Biochemist: Which surface does this nanobody cover on its target, small ribosomal subunit protein bS16 from Candidatus Bipolaricaulota?

The target sequence: MAVKIRLKRMGKKRQPSYRIVVVEAASKRDGKTIDEIGHFNPLAEPEEIQLDIEAALEWLRRGAQPTPAARRLLSRMGVMKAFHEERFGRGAPEATAETPQAEEPGEEG

The starting nanobody: EVQLVESGGGLVQPGGSLTLSCAASGFTDRIKLMAWYRQAPGKKRELVAYILSSGRTVYMKSVKGRFTISRDNAKNSVYLQMNSLRAEDTAVYYCAAQTRGSYPFYWGQGTLVTVSS

This is the structural model for those sequences.
């Protein structure tokens, strides 16, 4: 079943804040939340962004579709780039040394 | 008290190198993710790189191949080796950490990196 990642408005009327949530795409009635993966306060200085990056990546791997607002936030936090690199990073350009050896592994030593 | 303390920022010439360090203290839970974000003048804060406790790393495209993130789990410290610096790398660099089972990011206060001749 398809799921979406979106921002759920919370907080005060003059100080909106958002939870970053995962919901079923077909959910029309109450937008039942499957998971909460973060919090976003755009009015804080600096902007308060709280995100479980691993959870977000895992949901994306399972086919979750971020809404435009959620996608923009995920991109700023690096999640969309990380997800893209995971899917293509296994076949990353051979010229890059950051593949499995980027950690300077000691080999099987 | 949870604290993240960045150090190593400063003025450097284009093409130069700089190492940022961040020490985490006061955490009672294991730190799952440590990261560097940056905010350039007039821009929003954005990821530079993160590193998981497993050692897995992710880099933003513009720094891949030039920057290397690493961490010392015993000291709860994260480092950013920045090479081939460019003017567009000028920013305040923020350390961040996330514990397992929690989505609050803990943020440092930032360290300024200026790349200028």
């Amino acid at each position: 079943m398809a799921v979406k990642i979106r921002l759920k408005r919370m907080g005060k009327k003059r100080q909106p804040s958002y939870r970053i949530v995962v919901v079923e795409a077909a959910s029309k009635r109450d937008g039942k939340t499957i998971d909460e993966i973060g919090h976003f306060n755009p009015l804080a200085e600096p902007e308060e962004i709280q995100l479980d990056i691993e959870a977000a990546l895992e949901w994306l791997r399972r086919g979750a579709q971020p809404t435009p607002a959620a996608r923009r936030l995920l991109s700023r936090m690096g999640v969309m780039k990380a997800f893209h690199e995971e899917r293509f990073g296994r076949g990353a350009p051979e010229a890059t040394a950051e593949t499995p050896q980027a950690e300077e592994p000691g080999e099987e030593g | 008290e949870v604290q993240l303390v960045e150090s190593g920022g400063g003025l450097v010439q284009p093409g130069g190198s700089l190492t940022l360090s961040c020490a985490a203290s006061g955490f009672t839970d294991r730190i799952k993710l440590m990261a560097w974000y940056r905010q350039a003048p007039g821009k929003k804060r954005e990821l530079v790189a993160y590193i998981l406790s497993s050692g897995r790393t992710v880099y933003m495209k513009s720094v891949k191949g030039r920057f290397t993130i690493s961490r010392d789990n015993a000291k709860n410290s994260v480092y950013l080796q920045m090479n081939s610096l460019r003017a567009e790398d000028t920013a305040v660099y923020y350390c961040a950490a996330q514990t397992r089972g929690s989505y609050p990011f803990y943020w440092g206060q930032g360290t300024l990196v200026t790349v200028s001749s």

Structural biologist: It covers the target's strands around Ile37 and Leu51, the helices carrying Ile53 and Met77, and nearby loops. Numbering is sequential along each chain, without an antibody scheme. The structures are computed, so every effect on binding is a prediction, not a measurement.

Biochemist: Take Y50R, Y103K and F105L. Binder Tyr50 touches target Ile53, Tyr103 touches target Ile37 and Gly38, and Phe105 touches target Leu51, Ile53 and Met77. True or false: binding changes very little.

Structural biologist: False; predicted binding deteriorates, and no reliable placement emerges. Putting two charges against largely nonpolar surface is a plausible cause.

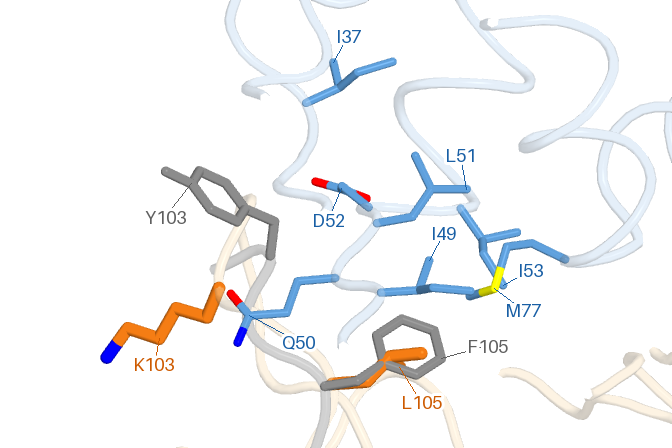
Y103K and F105L overlaid on the earlier pose near target Ile37 and Met77, with old side chains gray, new ones orange and target residues blue. Dashes in these pictures mark polar contacts in a single prediction; the discussion ignores those that don't recur across predictions.

Biochemist: Back at the start, consider Y50F, Q98I and P104L. Tyr50 meets target Ile53, Gln98 hydrogen-bonds to the backbone of target Leu51 and Ile53, and Pro104 grazes target Gln50. Is weaker binding predicted?

Structural biologist: No, comparable binding is expected, so the start stays. Ile98 loses the hydrogen bonds but touches target Ile53, Phe50 adds target Gly78, and Leu104 rests against target Gln50. Nonpolar contact may offset the loss.

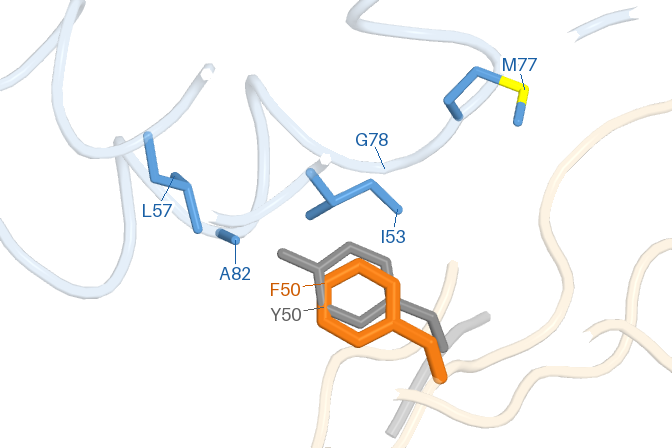
Y50F near target Ile53, Met77 and Gly78.

Biochemist: Q98Y, P104K and F105V alter the CDR3 residues facing target Gln50 through Ile53, and Met77. Upgrade or downgrade?

Structural biologist: A predicted downgrade, with no dependable binding geometry. Losing the glutamine's hydrogen bonds and the phenylalanine ring together may be too much.

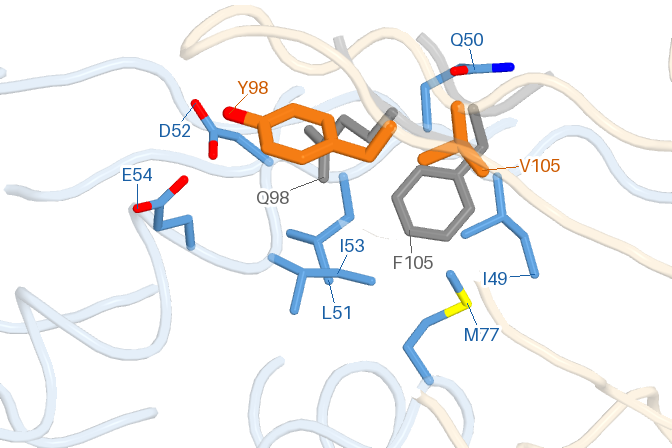
F105V and Q98Y near target Leu51, Ile53 and Met77.

Biochemist: Y103Q and F105L remove the rings lying against target Ile37 and Met77, respectively. True or false: this makes little difference.

Structural biologist: False; modeled binding weakens, and the nanobody's position becomes uncertain. Smaller side chains probably cover this surface less well.

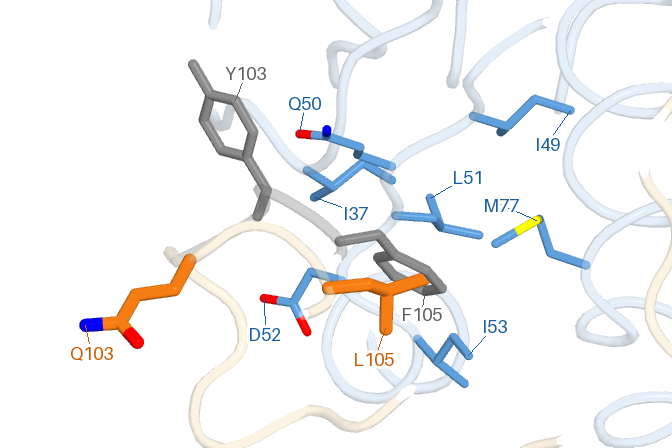
F105L and Y103Q near target Ile37, Leu51 and Met77.

Biochemist: T57H changes a residue with no consistent target contact, and Y103N replaces the ring on target Ile37 and Gly38. Is this variant expected to bind less well?

Structural biologist: Yes, weaker binding is predicted, without a trustworthy arrangement. I suspect the lost ring, though His57 could contribute.

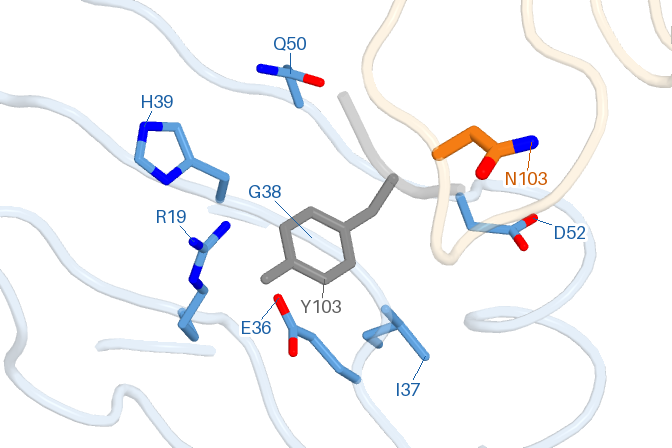
Y103N near target Ile37 and Gly38.

Biochemist: What about L33D with R56Y? Leu33 contacts target Ile53, while Arg56 sits near the like charge of target Arg61. Upgrade or downgrade?

Structural biologist: A downgrade in the prediction, which leaves the docking unresolved. A carboxylate beside an isoleucine may cost more than any relief from repulsion.

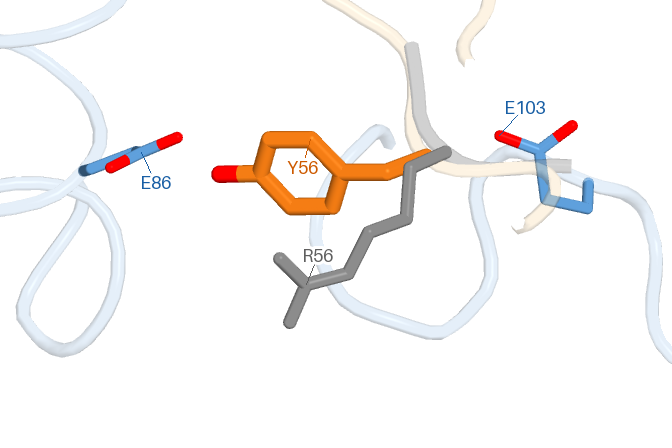
R56Y overlaid on the earlier pose, with target Glu86 and Glu103.

Biochemist: Next come L52P, G55R and P104R. Leu52 leans on target Glu54, Gly55 has no regular partner, and Pro104 brushes target Gln50. True or false: binding hardly changes.

Structural biologist: True, as modeled, so these are not kept. The nanobody shifts, with Pro52 still on target Glu54, and Arg104 and Tyr103 both against target Gln50. Binder Lys32 and Gln98 lose some packing, perhaps canceling the gains.

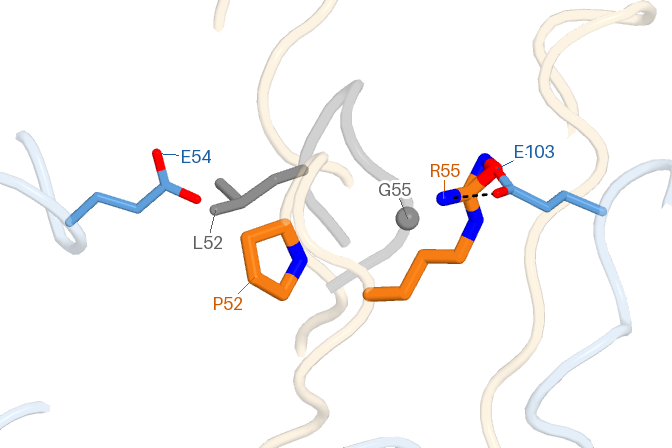
G55R and L52P with target Glu54 and Glu103.

Biochemist: L52K, Y103H and F105Y change residues touching target Glu54, Ile37 and Met77, respectively. Would one expect poorer binding?

Structural biologist: Yes, poorer binding is expected, and no clear complex emerges. Both CDR3 positions keep rings, but more polar ones, which may suit this patch less. Lys52 could also matter.

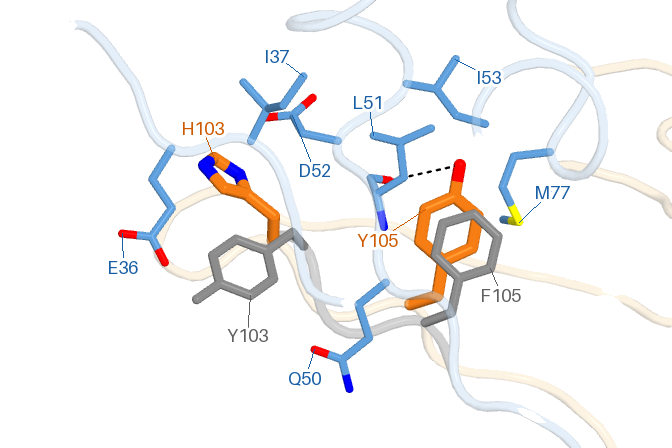
Y103H and F105Y near target Ile37, Ile53 and Met77.

Biochemist: And Y103Q alone, at the contact with target Ile37 and Gly38: upgrade or downgrade?

Structural biologist: A computed downgrade, with no settled placement. This isolates position 103, and suggests that a flexible amide cannot replace a broad ring against the target's strand.

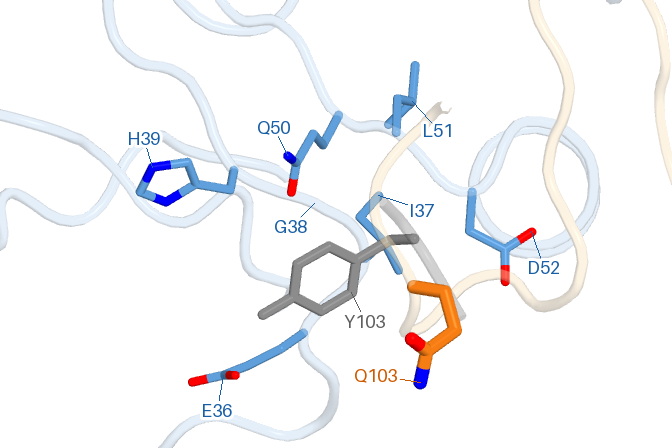
Y103Q overlaid on the earlier pose near target Ile37 and Gly38.

Biochemist: Q98R replaces the hydrogen-bond partner of target Leu51 and Ile53, and Y103F takes the hydroxyl off the ring by target Ile37. True or false: binding stays much the same.

Structural biologist: False; predicted binding deteriorates, and the contacts cannot be trusted. The long, charged arginine may fit poorly against that backbone, but this variant cannot separate the mutations.

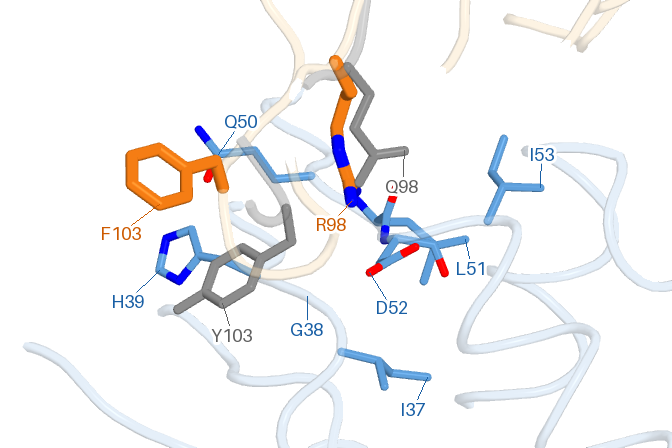
Y103F and Q98R overlaid on the earlier pose near target Ile37, Leu51 and Ile53.

Biochemist: Y50V, R56P and Y103D change residues beside target Ile53, Arg61 and Ile37, respectively. Is weaker binding expected?

Structural biologist: Yes, that is the prediction, with no convincing fit. Asp103 removes the ring and could bring negative charge near target Glu36 and Asp52, one possible cause among several.

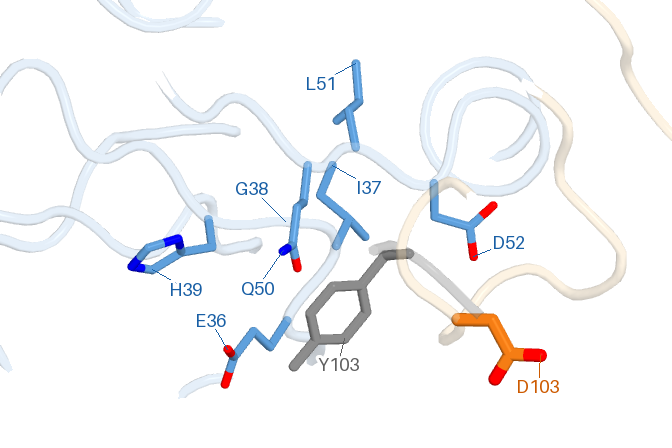
Y103D near target Glu36, Ile37 and Asp52.

Biochemist: I51K and G55M alter binder residues without lasting target contacts, while F105V shrinks the side chain on target Leu51, Ile53 and Met77. Upgrade or downgrade?

Structural biologist: Neither; a predicted sideways move. Val105 gives up that packing, but its backbone hydrogen-bonds to target Gln50, which may compensate. The ring at 105 appears dispensable here.

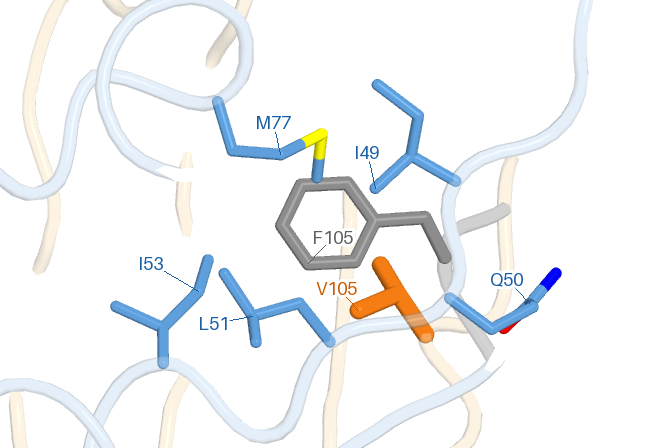
F105V near target Gln50, Ile53 and Met77.

Biochemist: Consider K32M with Y103D. Lys32 forms a salt bridge with target Asp52, and Tyr103 covers target Ile37 and Gly38. True or false: little changes.

Structural biologist: False; computed binding declines, and the orientation is unclear. Removing a positive charge and adding a negative one probably suits this acidic patch badly. The start remains the best design so far.

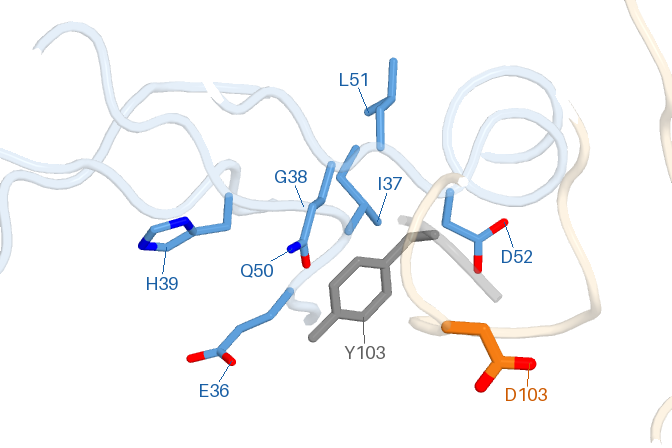
Y103D with target Ile37, Gly38 and Asp52.

Biochemist: Now Y59T, Y103F and P104Y. Tyr59 skims target Glu85, Tyr103 lies on target Ile37 and Gly38, and Pro104 grazes target Gln50. Is this variant predicted to bind less well?

Structural biologist: No; better binding is expected, and all three mutations carry forward. Phe103 spreads across target Glu36 through His39 and Gln50 through Asp52. Tyr104 rests on target Gln50, while Thr59 just reaches target Lys81. Binder Tyr50 and Met60 gain contacts with target Gly78, although binder Tyr37 loses target Met77.

Dropping the hydroxyl may let ring 103 settle more closely. Since Y103F fares worse alongside Q98R, context matters, and the credit belongs to the combination.

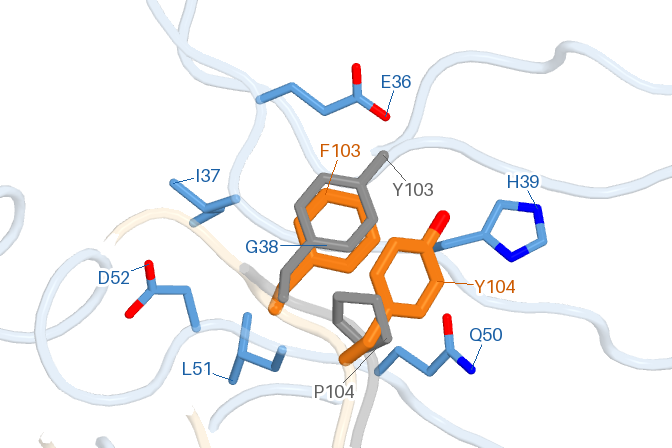
Y103F and P104Y near target Ile37, Gly38 and Gln50.

Biochemist: On that new background, L33H changes the leucine against target Ile53, and S102G removes a faint contact with target Asp52. Upgrade or downgrade?

Structural biologist: A large predicted downgrade, with no reliable docking. As with L33D, a polar replacement for leucine may be unwelcome beside target Ile53, though neither mutation appears alone.

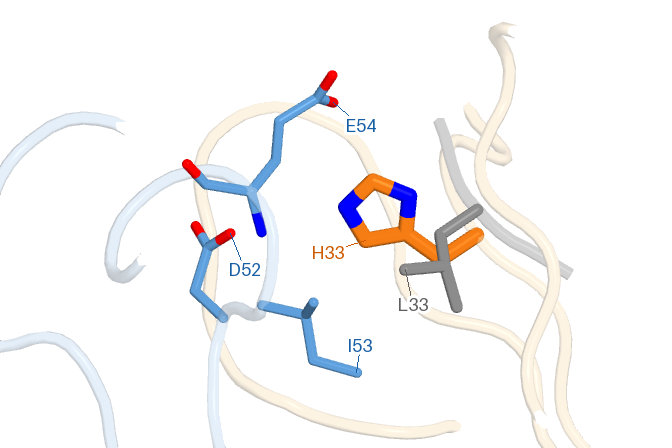
L33H near target Asp52, Ile53 and Glu54.

Biochemist: Take R56L and T57P. In the best design so far, Arg56 forms a salt bridge with target Glu86, and Thr57 lightly touches target Glu85 and Arg90. True or false: binding changes very little.

Structural biologist: False; predicted binding improves, and both are kept. Leu56 still lies against target Glu86 without the salt bridge, and Pro57 grazes target Glu85. The contacts do not explain the gain; proline might stiffen CDR2 helpfully.

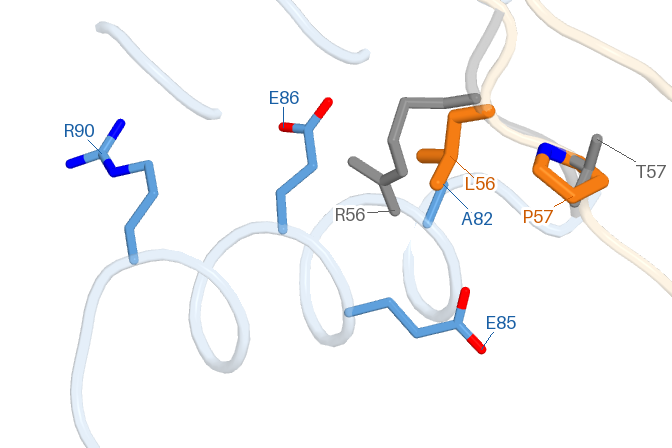
R56L and T57P near target Glu85, Glu86 and Arg90.

Biochemist: For S102R and Y104T, Ser102 brushes target Asp52 and Tyr104 rests on target Gln50. Would weaker binding be expected?

Structural biologist: No, comparable binding is predicted, and neither is adopted. Arg102 and Thr104 only skim those same partners, and binder Phe105 loses target Met77. A large ring at 104 seems optional.

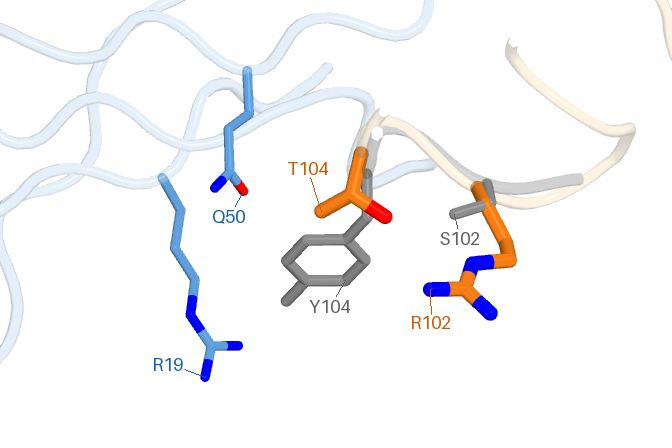
Y104T and S102R with target Arg19 and Gln50.

Biochemist: S53D replaces a binder serine that hydrogen-bonds to target Glu54 through both backbone and side chain. Upgrade or downgrade?

Structural biologist: A modeled downgrade. Asp53 loses those bonds and puts its negative charge near target Glu54, so repulsion probably adds to the cost. Binder Leu52 also loses target Glu54 and Leu57, while binder Val58 gains target Gly78.

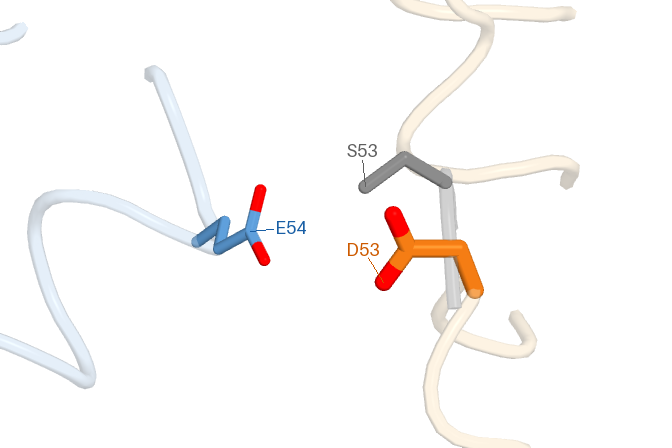
S53D beside target Glu54.

Biochemist: Y50M replaces a tyrosine that now touches target Ile53 and Gly78 and hydrogen-bonds to the backbone of target Met77 and Gly78. True or false: binding barely changes.

Structural biologist: False; predicted binding improves, and the mutation stays. Met50 keeps both packing contacts without the hydrogen bonds. Binder Lys44 and Arg45 gain packing against target Glu47 and Pro46, respectively, although Lys44 also nears the like charge of target Arg76, and contacts with target Leu57 and His39 disappear. Flexible methionine may let the surfaces seat better.

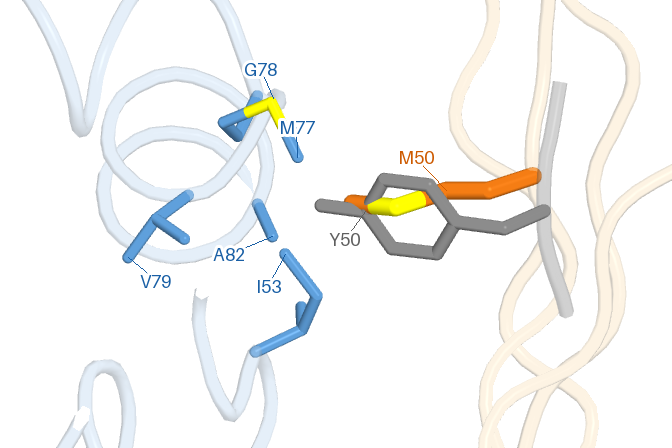
Y50M near target Ile53, Met77 and Gly78.

Biochemist: Which design comes out best overall?

Structural biologist: The one carrying Y50M, R56L, T57P, Y59T, Y103F and P104Y. Its predicted binding is far better than the start's, and its interface is modeled with confidence.

Its sequence: EVQLVESGGGLVQPGGSLTLSCAASGFTDRIKLMAWYRQAPGKKRELVAMILSSGLPVTMKSVKGRFTISRDNAKNSVYLQMNSLRAEDTAVYYCAAQTRGSFYFYWGQGTLVTVSS

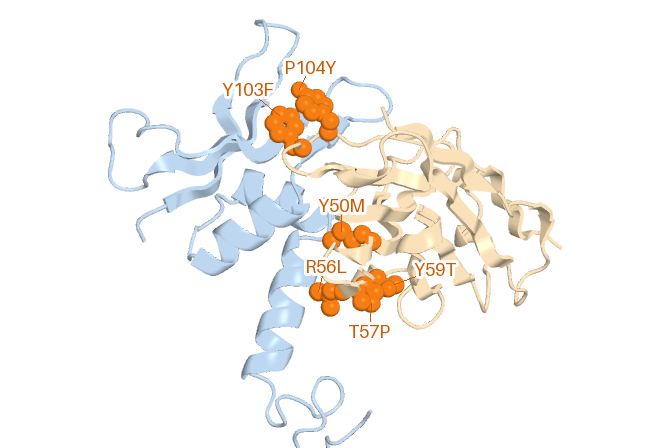
The whole final complex, with the target pale blue, the binder pale orange and side chains that differ from the start as orange spheres.

Biochemist: So what does this target want from a binder?

Structural biologist: The predictions favor nonpolar cover for target Ile53, Met77 and Gly78, supplied by binder Leu33, Met50 and Phe105 with framework Tyr37, Leu47 and Met60. At binder position 103 they favor a six-membered aromatic ring across the target's strands, phenylalanine in the best combination.

Around that core, the favored design keeps polar partners: binder Lys32 for target Asp52, binder Lys44 for target Glu47, binder Ser53 for target Glu54, and binder Gln98 for the backbone of target Leu51 and Ile53. Binder Leu56 and Pro57 are favored as a pair, while 104 tolerates varied side chains.

The clearest things to avoid in the binder are aspartate at 53 and glutamine at 103, each predicted to weaken binding alone. Combined mutations also argue, less directly, against other small polar or charged residues at 103, polar residues at 33, and arginine or tyrosine at 98.